Designing a nanobody against a DUF6894 family protein

The target is a DUF6894 family protein from Bradyrhizobium sp. CCGB12.

Target sequence: MARHERIRVPLDSREMAMPEPPAPLPVFPGMTFFHFDLYDGNEDHTDEDGNDLPDVPAARRLAIEALGQMIIDAGVKDQHGLKAVTVRDARGEVLRVSANIIVSTP

Starting nanobody, numbered sequentially rather than by an antibody scheme: EVQLVESGGGLVQAGESLRLSCAASGSIYIIREMGWYRQPPGKQREGVAAIYSDGGTDYAESVKGRFAISKANAKNTVYLQMNSLRPEDTAVYYCKVKDLVRPYWGQGTQVTVSS

Modelled complex:
């Protein structure tokens, strides 16, 4: 997917400055740029980089996969409640997937 | 919070090999890319190699055929096998791990190749 990324680094190396990420590649024919914002039940994590994907179904599959990994992480940490992934493109929100972890004991 | 731990750097003679490792831990959801960048003395940091979630790889032309990137998904670990090292490969090598949301960077490990 990102095979044509140009690799760039900051000019000043004296500080422990993190290198600037590579510029996004141009959108290829048949690709759309999506951002994935995560809500882990505590904090929002805004996608600053974005992802170049062929279509909305591809973005939906990744959003569901990310939600699944958040649920696995929540299980390891014994965390409950709402988890969500919001997918955005240049026009705004495209879709949102969510799950609510509720523990009920008899 | 994500932590990247690099290891394997050091001082070697030209023509020798080194293997770098970078292990990622913490709340990393979907890894999209793992890779290595380097900063030679007095120069800008440059890309060396990348490996993507589908197993595809990219290499800088200056290292193609000499370096090999690989990963161990179960350990969230990326490796860089550096063969036929040259003095111009001398640099601080940085690990990069990009998940769905953002890139993370390691602290760097020094590689010095003497004549």
């Amino acid at each position: 997917m990102a095979r044509h990324e140009r690799i760039r680094v900051p000019l000043d190396s004296r500080e422990m400055a993190m290198p600037e990420p590579p510029a996004p590649l141009p959108v290829f024919p048949g690709m759309t740029f999506f951002h994935f914002d995560l809500y882990d039940g505590n904090e929002d994590h805004t996608d600053e980089d974005g992802n170049d994907l062929p279509d909305v179904p591809a973005a939906r599959r990744l959003a569901i996969e990310a939600l699944g990994q958040m649920i696995i992480d929540a299980g390891v940490k014994d965390q409950h409640g709402l988890k969500a992934v919001t997918v955005r493109d240049a026009r705004g929100e495209v879709l949102r997937v969510s799950a609510n972890i509720i523990v009920s004991t008899p | 919070e994500v932590q990247l731990v690099e290891s394997g750097g050091g001082l070697v003679q030209a023509g020798e090999s080194l293997r770098l490792s970078c292990a990622a831990s913490g709340s990393i959801y979907i890894i999209r890319e793992m890779g290595w960048y380097r900063q030679p003395p007095g120069k800008q940091r440059e890309g060396v190699a990348a490996i993507y979630s589908d197993g595809g790889t990219d290499y800088a032309e200056s290292v193609k055929g000499r370096f090999a990137i690989s990963k161990a998904n179960a350990k969230n670990t990326v490796y860089l096998q550096m063969n036929s090292l040259r003095p111009e490969d001398t640099a601080v090598y940085y690990c990069k791990v990009k998940d769905l949301v953002r890139p993370y960077w390691g602290q760097g490990t020094q590689v010095t190749v003497s004549s």

All structures and binding outcomes here are computed, and only experiments could confirm them.

The binder's Y29, in CDR1, rests against the target's L38, Q69 and M70. Is the Y29F variant likely to gain or lose affinity?

Result: It is predicted to lose affinity, and the starting design remains the baseline, our best so far. The swap removes only a hydroxyl, but the variant cannot be placed reliably, so contacts offer no explanation.

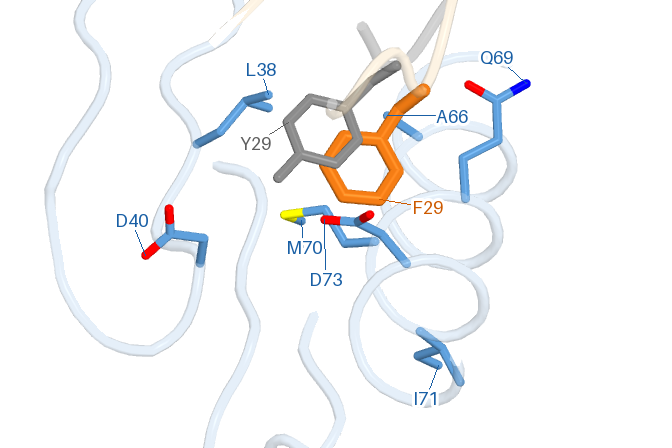
Y29F laid onto the earlier pose, with the old side chain gray, the new one orange and target residues, including L38, Q69 and M70, blue. Throughout, dashed lines are the polar contacts of just the one model drawn; the description keeps to bonds found in a majority of the models.

The binder's R102, in CDR3, only grazes the target's H45, T46 and D49. Does Y29F together with R102G favour or disfavour binding?

Result: It favours predicted binding, and both swaps enter the baseline. In a shifted pose, F29 meets target L38, H45 and M70, G102 brushes target D47 and D49, and binder K98 gains a salt bridge to D49. Since Y29F alone does worse, R102G makes the difference, perhaps by letting the loop resettle.

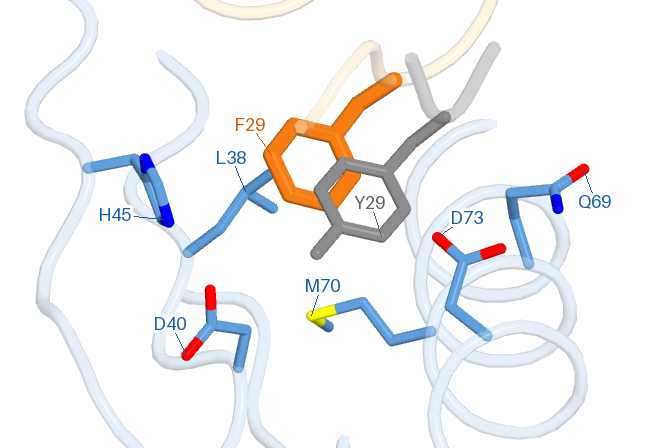
Y29F beside target L38, H45 and M70.

The binder's Y52, in CDR2, has no lasting target contact. Does the Y52Q variant bind less or more avidly than the baseline?

Result: About equally avidly, by prediction, so the baseline stands. The pose moves, but glutamine finds no steady partner either.

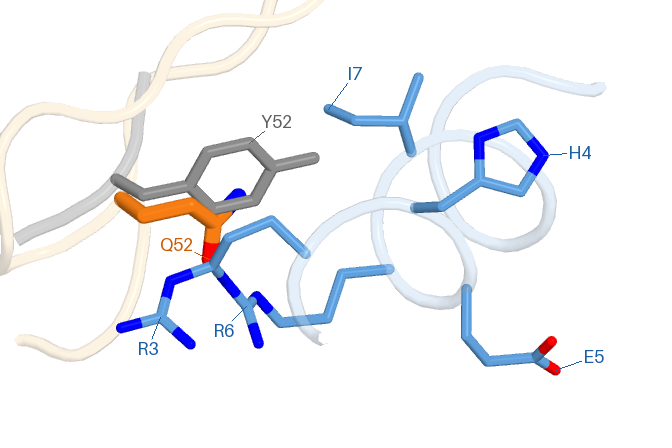
Y52Q with target residues R3 through I7.

The binder's I30, in CDR1, lies against the target's helical L62, E65 and A66, while S53 in CDR2 has no steady contact. Does the variant with I30R and S53Y hold on more tightly?

Result: Seemingly not; its modelled grip loosens, and neither swap is kept. R30 forms a salt bridge with target E65 in place of the old packing, and Y53 stays free. As the pose shifts, binder I28 reaches target D73, binder F29 trades target H45 for A66 and Q69, and binder V101 loses target D47. A charge pair may be a poor substitute for nonpolar packing here, though the swaps are not separated.

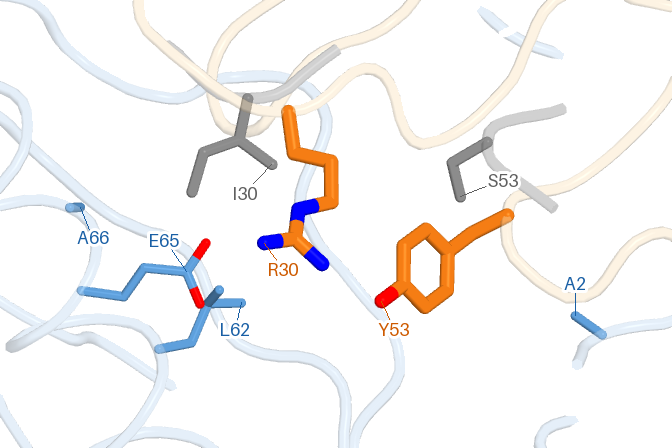
I30R and S53Y with target A2, L62, E65 and A66.

The binder's V101, in CDR3, sits against the target's L38, H45 and D47. Is V101G good or bad for binding?

Result: Very bad, in the prediction, and valine stays. No dependable pose emerges. This particular baseline may rely on the valine side chain to seat its loop.

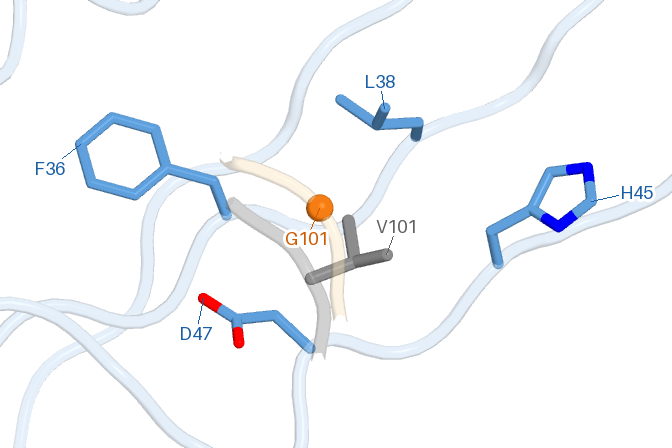
V101G beside target F36, L38, H45 and D47.

The binder's D54, in CDR2, makes no consistent target contact. Is the D54Y variant likely to gain or lose affinity?

Result: It is predicted to lose a great deal and is dropped. Its placement is uncertain, and no direct contact accounts for the loss. Aspartate might help shape the CDR2 turn.

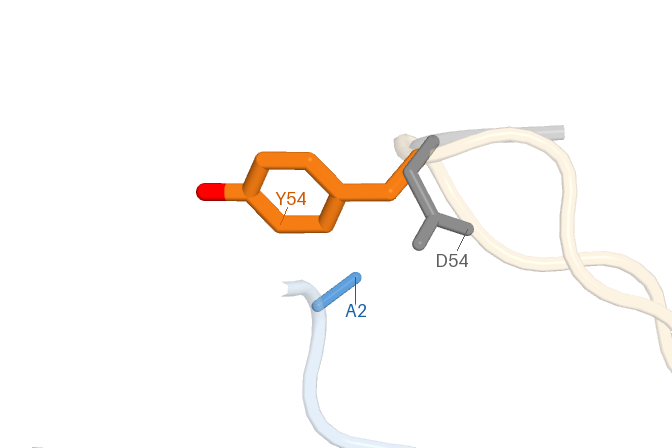
D54Y laid onto the earlier pose, with target A2.

In CDR3, the binder's L100 touches target F36 and L62 and makes a backbone hydrogen bond to N51, while its P103 leans on target D49. Does L100I with P103S favour or disfavour binding?

Result: The pair favours computed binding and joins the baseline. I100 keeps leucine's contacts and adds target L38. S103 hydrogen-bonds to D49 through both backbone and side chain, while binder K98 loses its packing and salt bridge there as the pose shifts. Better nonpolar fit, the new hydrogen bonds or both could be responsible.

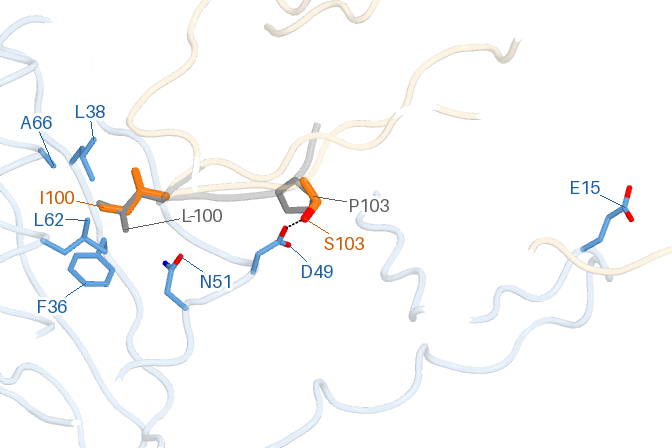
L100I and P103S among target F36, L38, D49, N51 and L62.

The binder's I100 now nestles among target F36, L38 and L62, its backbone bonded to N51. Does the I100F variant bind less or more avidly?

Result: Far less avidly, by prediction, so isoleucine stays. There is no trustworthy pose to inspect, but a rigid aromatic ring is plausibly too bulky for this hydrophobic patch.

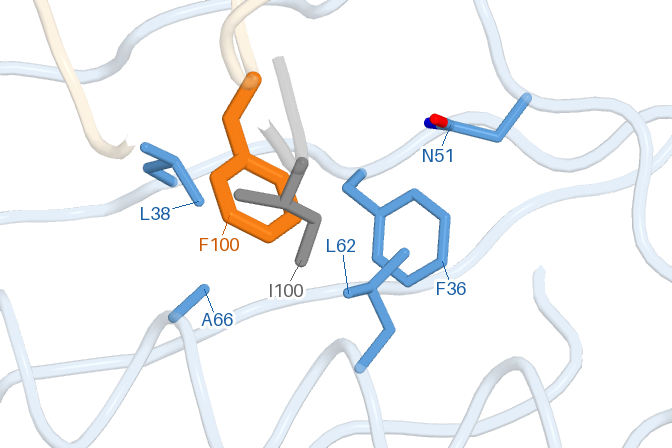
I100F among target F36, L38, N51, L62 and A66.

The binder's G102 skims target D49, and its S103 hydrogen-bonds to that same residue. Does the variant with G102W and S103K hold on more tightly?

Result: Seemingly not; its predicted grip loosens sharply, and both swaps are discarded. The binding arrangement is unresolved. Tryptophan may crowd the loop, or lysine may fail to replace serine's short-range bonds, despite a charge that complements aspartate.

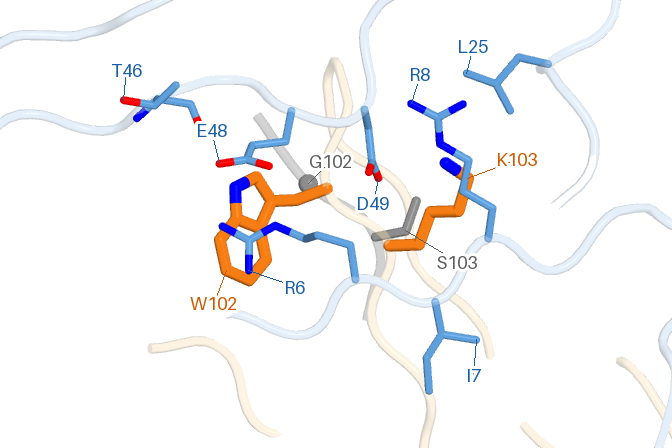
G102W and S103K laid onto the earlier pose, with target residues including T46, E48 and D49.

The binder's R32, in CDR1, touches target L62, and its S103 still bonds to target D49. Good or bad for binding: R32Y with S103N?

Result: Very bad, as computed, and the baseline is unchanged. This variant has no convincing placement. A ring might fit poorly where arginine's flexible chain lies, or asparagine might disturb the bonds to D49; we cannot tell which.

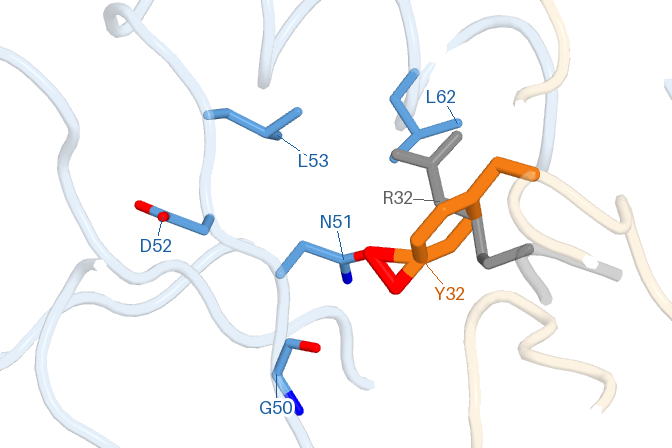
R32Y beside target N51, D52, L53 and L62.

In the present baseline, the binder's V101 contacts target L38 and D47. Is V101G likely to gain or lose affinity here?

Result: It is predicted to gain affinity and is carried forward. G101 only brushes target F36, L38, H45, T46 and D47, but the pose shifts. Binder S27 gains hydrogen bonds to target D73 and K77, and binder F29 exchanges target H45 for Q69. The same swap fares far worse without L100I and P103S. Perhaps those now secure CDR3, so that removing valine lets CDR1 settle against the helix.

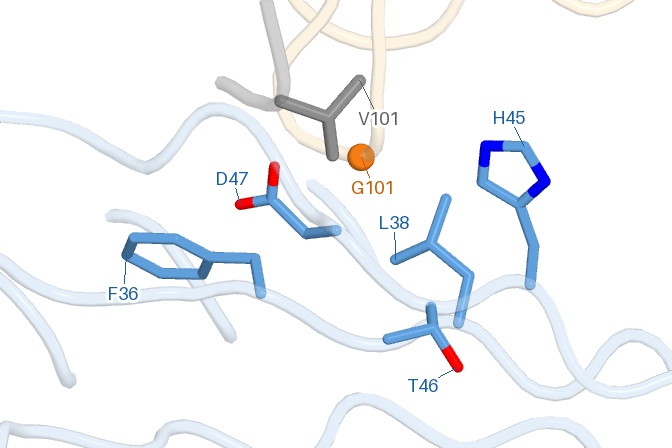
V101G with target F36, L38, H45, T46 and D47.

The binder's I30 still lies against target L62, E65 and A66. Does I30V favour or disfavour binding?

Result: It is predicted to do neither, and isoleucine remains. V30 reaches the same residues in an adjusted pose, suggesting that a smaller branched side chain suffices.

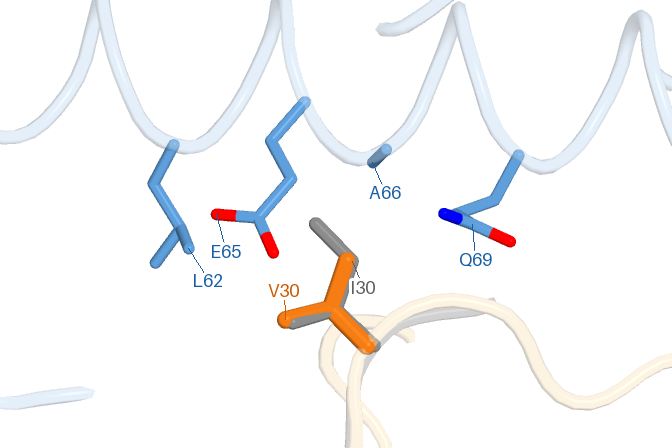
I30V, with the old binder laid onto the new pose, beside target L62, E65, A66 and Q69.

Now combine I30V, at that same helix contact, with T57I, at a CDR2 position lacking a steady target partner. Does this variant bind less or more avidly?

Result: About equally avidly, as modelled, and neither swap is adopted. The pose shifts, and V30 keeps target E65 and A66 but not L62, while I57 engages nothing consistently. That contact with L62 seems dispensable here.

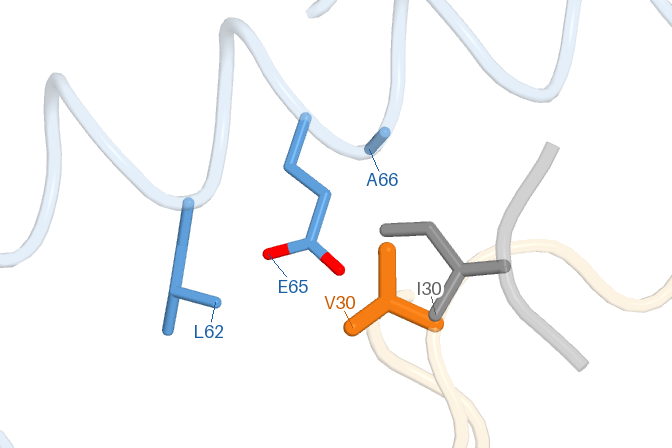
I30V beside target L62, E65 and A66.

The binder's G56, also in CDR2, sits clear of the target. Does the G56S variant hold on more tightly?

Result: Seemingly not; its predicted grip stays similar, and glycine is retained. Although the pose moves, serine also lacks a partner, which probably explains the indifference.

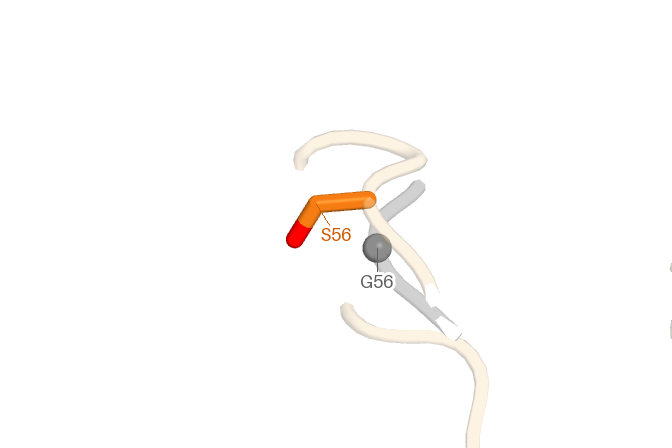
G56S, with no target residue near enough to draw.

The binder's S27, in CDR1, hydrogen-bonds to target D73 and K77, and its G101 lightly touches target F36, L38 and H45 through D47. Good or bad for binding: S27D with G101N?

Result: Very bad, by prediction, and neither is kept. D27 forms a salt bridge with K77 and touches H45, but sits near the target's negatively charged E43. N101 rests on L38 and D47 and hydrogen-bonds to the H45 backbone. In this altered pose, binder K98 regains its salt bridge to target D49, while binder F29 loses target Q69 and D73. Charge repulsion and lost helix contacts may outweigh the gains, though neither swap is tested alone.

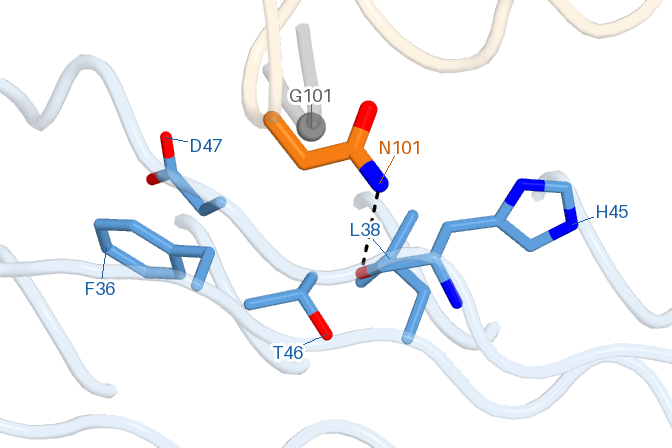
G101N beside target F36, L38, H45, T46 and D47.

The binder's D58, in CDR2, has no stable target contact, while its I100 fits against target F36, L62 and A66 with a backbone bond to N51. Is the variant with D58K and I100L likely to gain or lose affinity?

Result: It is expected to lose heavily, and the baseline holds. With no reliable pose, contacts cannot say why. Leucine is tolerated in earlier designs, so it may suit this loop less well, or the charge reversal may act indirectly.

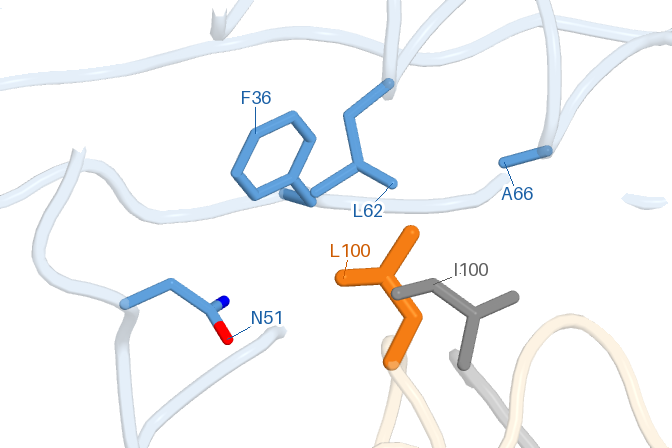
I100L among target F36, N51, L62 and A66.

The best design overall carries Y29F, L100I, V101G, R102G and P103S. It is predicted to bind far better than the start, and its interface is modelled with confidence.

Final sequence: EVQLVESGGGLVQAGESLRLSCAASGSIFIIREMGWYRQPPGKQREGVAAIYSDGGTDYAESVKGRFAISKANAKNTVYLQMNSLRPEDTAVYYCKVKDIGGSYWGQGTQVTVSS

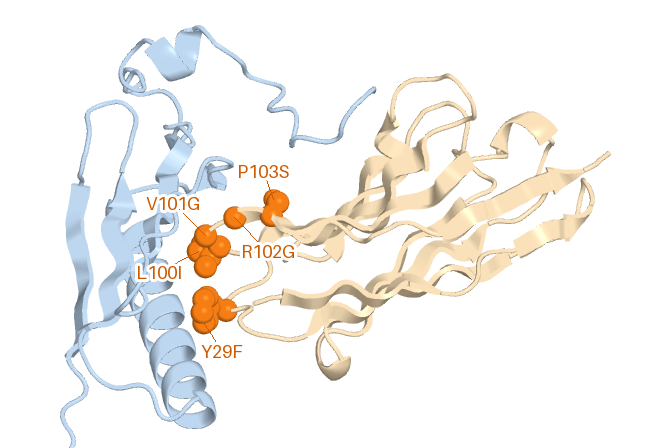
The final complex, with the target pale blue, the binder pale orange and side chains that differ from the start as orange spheres.

So what does this target want from a binder? In CDR1, the predictions favour a small polar S27 bonding to target D73 and K77, an aromatic F29 against target L38, Q69, M70 and D73, and isoleucine or valine at position 30 against target L62, E65 and A66. Binder R32 adds a hydrogen bond to target N51 and touches L62.

In CDR3, they favour a branched, nonpolar I100 against target F36, L62 and A66, its backbone bonded to N51. Binder K98 bonds to the backbone of target G50, and a small polar S103 bonds to target D49. Glycine suits binder position 102, and suits 101 once I100 and S103 are present.

The predictions argue against phenylalanine at binder position 100 and tyrosine at 54. Less certainly, since these come in paired swaps, they discourage new charges at 27, 30 and 58, tyrosine at 32, a return to leucine at 100, and larger side chains at 102 and 103. None of the CDR2 swaps tried brings a predicted gain.